# Mutating a minibinder against a DUF302 domain-containing protein

The starting design is a 76-residue minibinder: QDYDSLEDFIEAKLKEQFPKSDDLFFLNFLVDEMADLLKDLPEEEAREEAEKIIDSFKGAKNLEEASDVYIDEYMN

Its target is a bacterial DUF302 domain-containing protein: MTMKKLLPLCAILLSASFSATASDGLIKYQSNYSVKETADRFEEIAKSKGLNLFARIDHQKNASKVDLELRPTEVIIFGNPKVGTPLMQCAQEVAIDLPQKVLVTEDSNKKVWLSYNDPNYLVERHAINGCDKVIQKISGVLSKLSEATVAKAK

The binder sits on the target mainly through its second and fourth helices. Helix 2 lays F25 against target L51, V83, K137 and V141, with F26 and F29 alongside. Helix 4 rests I71 on target K133, Q136 and K137. Around them, binder aspartates form salt bridges with target lysines.

All structures and binding changes here are computed from predicted interfaces, not measured. Each design is made from the best so far, the incumbent, and its mutations carry forward only if it takes that place.

## E to K at position 64

Q: How would this mutation change the binder's engagement with the target?

A: It is predicted to weaken engagement. E64, on helix 4, only grazes target K137. The new lysine puts a positive charge near that positive side chain, so repulsion is the likely cause.

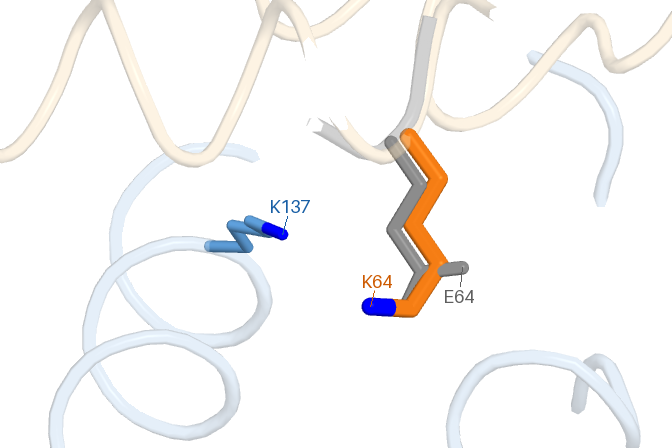
E to K at position 64, with the old side chain gray, the new one orange and target K137 blue. Each close-up shows one of several predicted models, with close polar atoms joined by dashes; only those that persist from model to model count as bonds in the text.

## F to Y at position 26

Q: Would tyrosine here hurt how the binder sticks?

A: Yes, it's predicted to hurt. Both rings lie against target K137, and tyrosine adds a hydrogen bond to the backbone of target K82. However, binder N76 loses its hydrogen bond to target Q136, which may offset the gain.

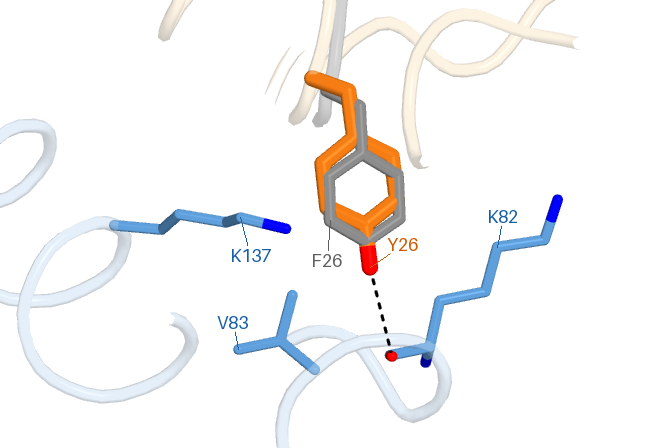
F to Y at position 26, with target K82, V83 and K137.

## D to K at position 32

Q: Briefly: lysine at 32 and binding?

A: It greatly impairs predicted binding. D32, on helix 2, forms a salt bridge with target K49, whereas the mutant cannot be reliably placed. Reversing the charge probably turns attraction into repulsion.

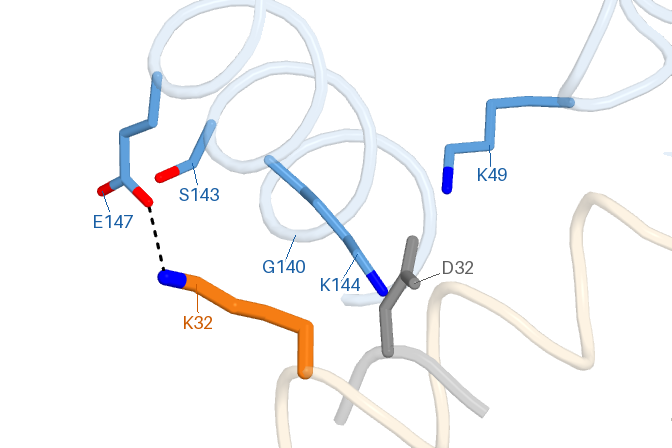
D to K at position 32, with target residues including K49 and K144.

## F to W at position 26, D to E at position 32

Q: How do these mutations alter the interaction?

A: The modelled interaction is sharply diminished. The incumbent's F26 touches target K137 and its D32 pairs with target K49, but no dependable arrangement emerges with the larger replacements. Neither mutation can be blamed alone.

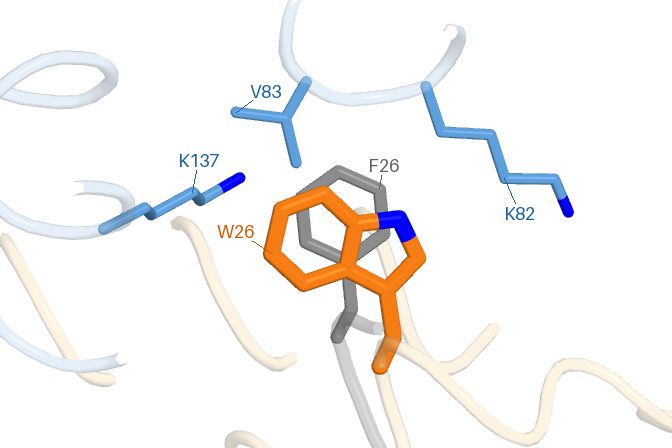
F to W at position 26, with target K82, V83 and K137.

## F to Y at position 25, E to D at position 64

Q: How would this pair change engagement?

A: It strengthens predicted engagement, and both mutations enter the incumbent. Y25 keeps target L51, V83 and V141 while trading K137 for N80, a polar neighbour that may suit its hydroxyl. D64 makes a salt bridge to target K137, which E64 hardly touched. Binder F26 also gains target K82 and V83. The credit cannot be divided between the mutations.

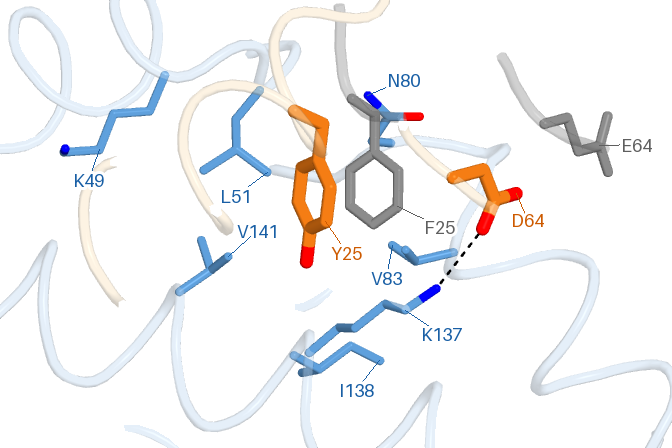
F to Y at position 25 and E to D at position 64, with target residues including L51, N80, V83, K137 and V141.

## S to D at position 67, E to A at position 73

Q: Would these helix 4 mutations hurt binding?

A: Yes, they're expected to. Position 67 still touches target K137 but loses its hydrogen bond there, although binder D64 gains a backbone one. Binder Y25 loses target N80. Position 73 has no steady contact either way, which suggests, without proving, that D67 is responsible.

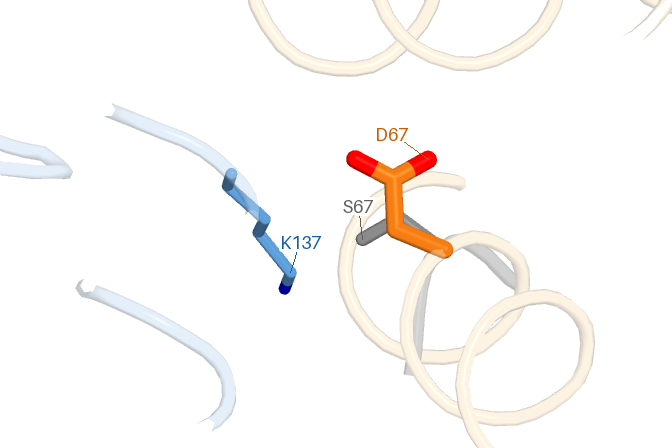
S to D at position 67, with target K137.

## Y to W at position 25

Q: In short: tryptophan at 25 and binding?

A: It impairs computed binding. Tryptophan retains tyrosine's contacts with target L51, N80, V83 and V141 and adds I138. The contacts don't explain the decline, though the bigger ring may fit less comfortably.

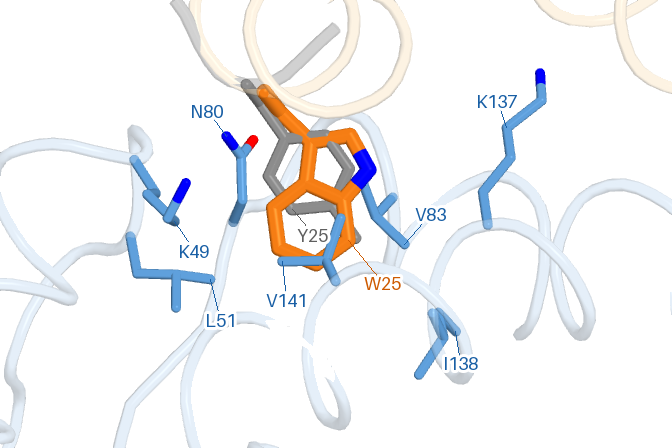
Y to W at position 25, with target residues including L51, N80, V83, I138 and V141.

## D to G at position 23

Q: How does glycine here alter the interaction?

A: The predicted interaction is greatly diminished. D23, in a loop, lies against target K82 and forms a salt bridge with it, while glycine scarcely reaches it. Binder D22 takes over the bridge, apparently an inadequate substitute, and binder S67 loses its hydrogen bond to target K137. Glycine may also loosen the loop.

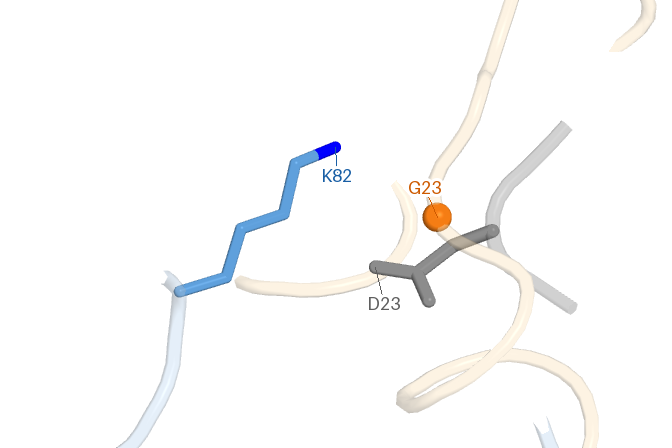
D to G at position 23, with target K82.

## N to S at position 28

Q: How would serine here change engagement?

A: It strengthens modelled engagement, so S28 joins the incumbent. Both side chains rest against target K49 from helix 2, and binder S67 loses its hydrogen bond to target K137. These contacts leave the gain unexplained.

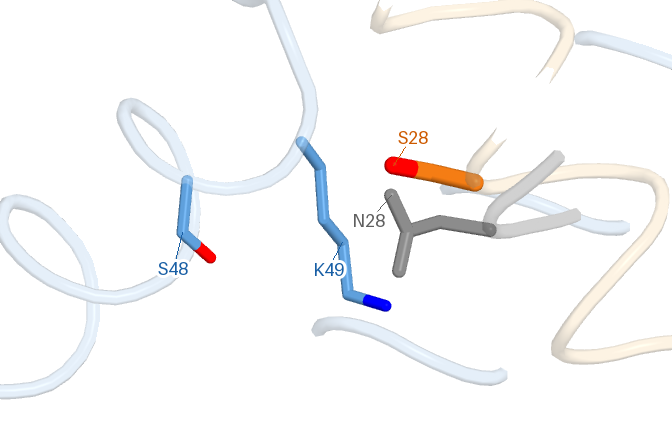
N to S at position 28, with target S48 and K49.

## S to D at position 21

Q: Would aspartate here hurt how the binder sticks?

A: No, it's predicted to help, and D21 is carried forward. Neither residue at this loop position steadily touches the target, and binder L24 loses a contact with target K49. Longer-range attraction to the lysine-rich site is one possible explanation.

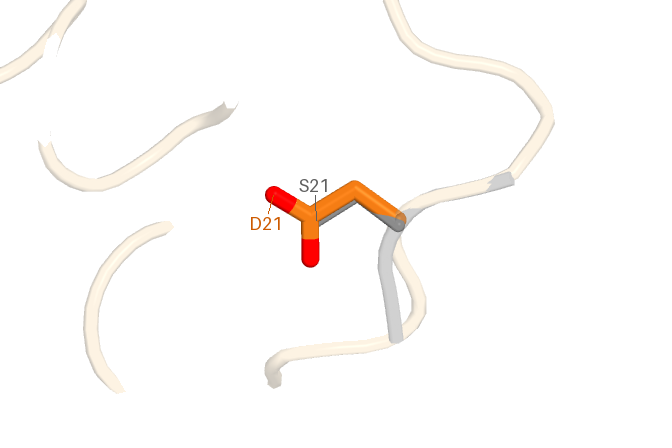
S to D at position 21, with no target residue close enough to draw.

## L to E at position 24

Q: Briefly: glutamate at 24 and binding?

A: It impairs predicted binding. L24, on helix 2, sits against target G50, whereas glutamate only skims target K47 through G50. A nonpolar contact seems worth more here than another negative charge.

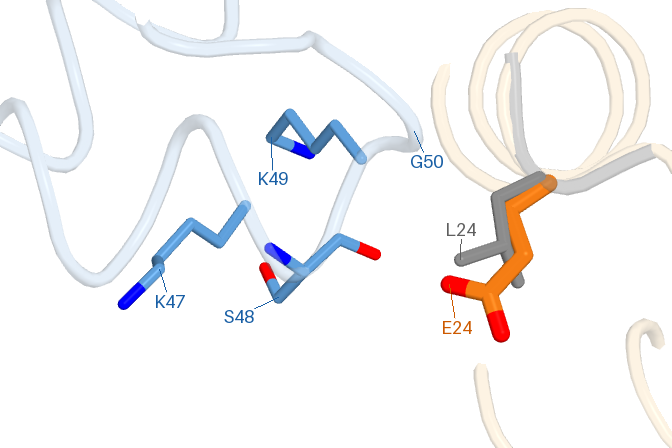
L to E at position 24, with the old binder laid onto the new pose beside target K47, S48, K49 and G50.

## D to E at position 23

Q: How does glutamate here alter the interaction?

A: The computed interaction is essentially unaltered, so the incumbent keeps D23. Glutamate preserves the packing and salt bridge with target K82 and adds a hydrogen bond to target N80. Either acid appears to serve.

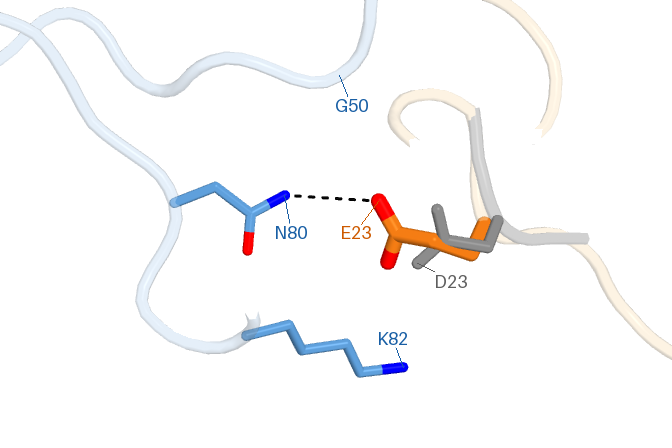
D to E at position 23, with target G50, N80 and K82.

## Q to M at position 17

Q: How would methionine here change engagement?

A: It leaves predicted engagement about the same, and Q17 stays. Neither side chain at this helix 1 position makes lasting contact with the target, which probably explains the indifference.

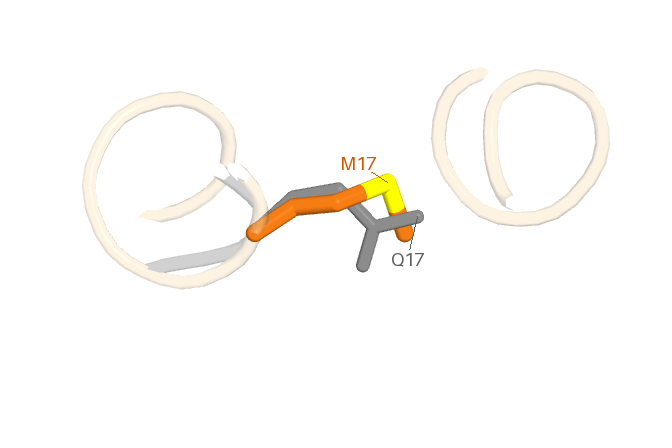
Q to M at position 17, with the old binder laid onto the new pose and no target residue close enough to draw.

## F to D at position 26, I to W at position 71

Q: Would this pair hurt binding?

A: Yes, it's predicted to hurt badly. D26 exchanges the ring's packing on target K82, V83 and K137 for a salt bridge to K137. W71 keeps target K133 but leaves Q136 and K137 for D132. The binder shifts, rearranging L24's contacts and pulling S28 off target K49 and F29 off target V141. Lost packing, added bulk or both could be responsible.

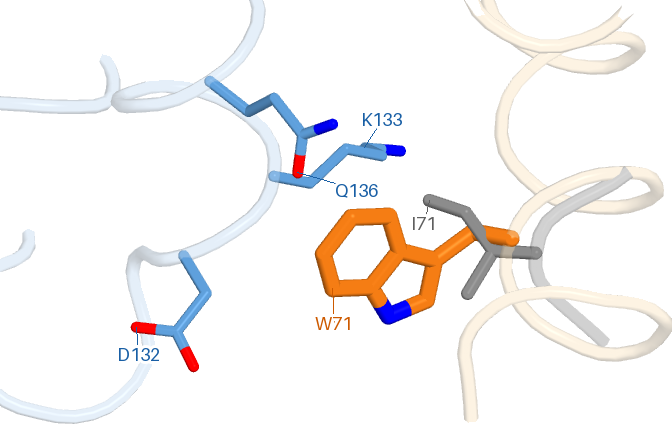
I to W at position 71, with target D132, K133 and Q136.

## I to R at position 71

Q: In short: arginine at 71 and binding?

A: It severely impairs modelled binding. I71 nestles against target K133, Q136 and K137, while the arginine design finds no trustworthy placement. A long, positive side chain probably fits poorly between two lysines.

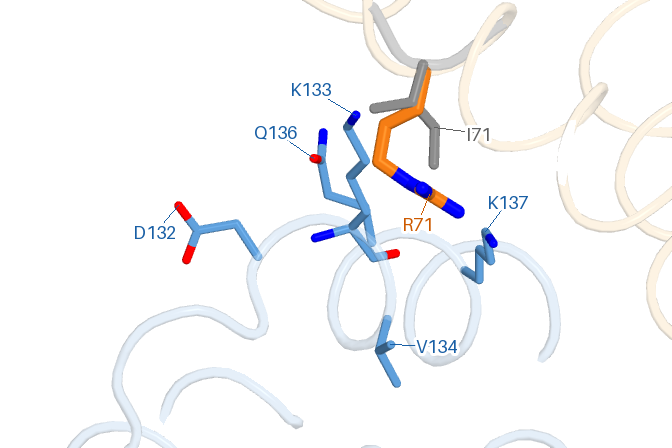
I to R at position 71, laid onto the earlier design's pose, with target residues including K133, Q136 and K137.

## D to Y at position 72

Q: How does tyrosine here alter the interaction?

A: The predicted interaction is much diminished. D72, on helix 4, forms a salt bridge with target K133, and tyrosine holds no steady contact. Binder E33 gains a bridge to target K144 and binder S67 a hydrogen bond to target K137, but these apparently cannot compensate.

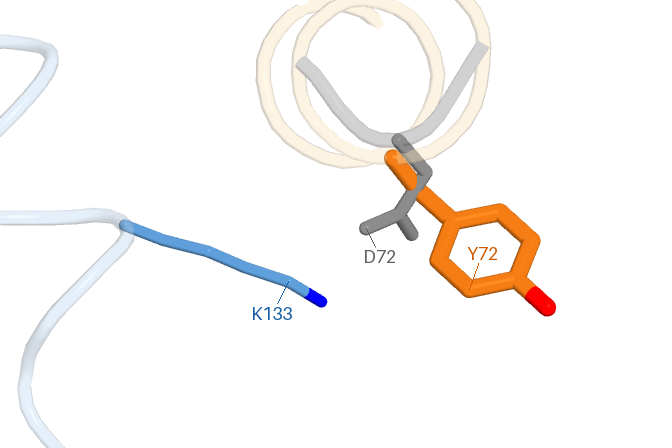
D to Y at position 72, with target K133.

## L to Y at position 24, F to L at position 29

Q: How would these helix 2 mutations change engagement?

A: They greatly weaken computed engagement. Y24 only brushes target K49 and G50, where leucine sat against G50. L29 still meets target K137 and V141, perhaps less fully than the ring did. Binder S67 swaps packing on target K137 for a hydrogen bond. Either mutation, or both, may cause the loss.

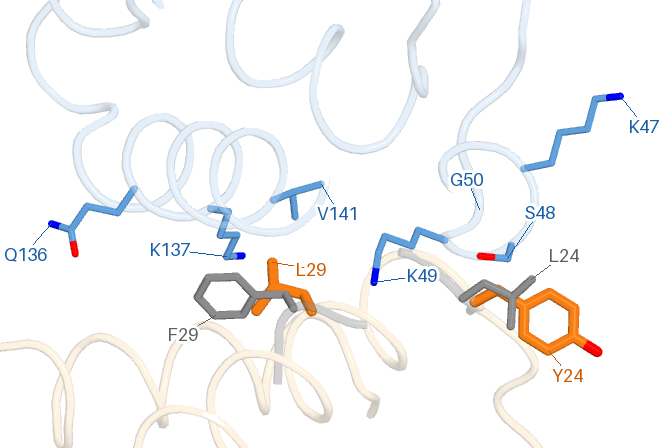
L to Y at position 24 and F to L at position 29, with target residues including K49, G50, K137 and V141.

## The final design

The best design overall is the last incumbent: QDYDSLEDFIEAKLKEQFPKDDDLYFLSFLVDEMADLLKDLPEEEAREEAEKIIDSFKGAKNLDEASDVYIDEYMN

It carries S to D at position 21, F to Y at position 25, N to S at position 28 and E to D at position 64. It is predicted to bind far better than the start, and its interface is modelled with confidence.

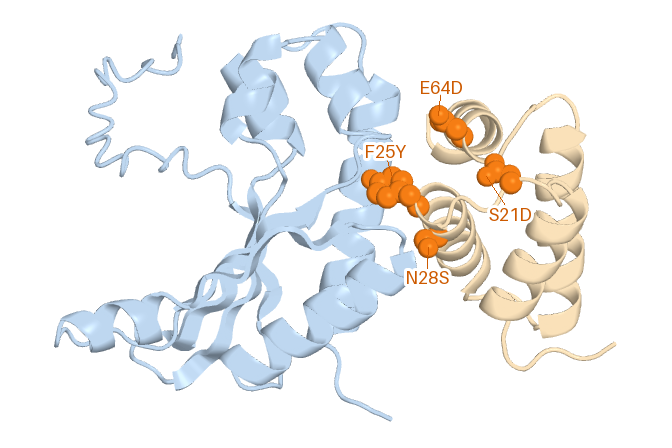
The final complex, with the target pale blue, the binder pale orange and side chains that differ from the start as orange spheres.

## What this target wants

The predictions favor a largely nonpolar centre surrounded by acids. In the centre, binder Y25, F26 and F29 together cover target L51, V83, V141 and K137. Binder L24 rests on target G50, and binder I71 lies between target K133 and K137. Tyrosine is preferred to tryptophan at 25, phenylalanine to tyrosine at 26, and serine to asparagine at 28.

Around that centre, the binder's acids meet the target's lysines: D23 (or glutamate) with K82, D32 with K49, D36 with K144, D64 and D68 with K137, and D72 with K133. An extra acid at binder position 21 is also favored.

The predictions argue against positive charges at binder positions 32, 64 and 71, against removing the acids at 23 and 72, and against trading the leucine at 24 for an acid. Negative charge seems to suit this target best where it leaves the packing intact.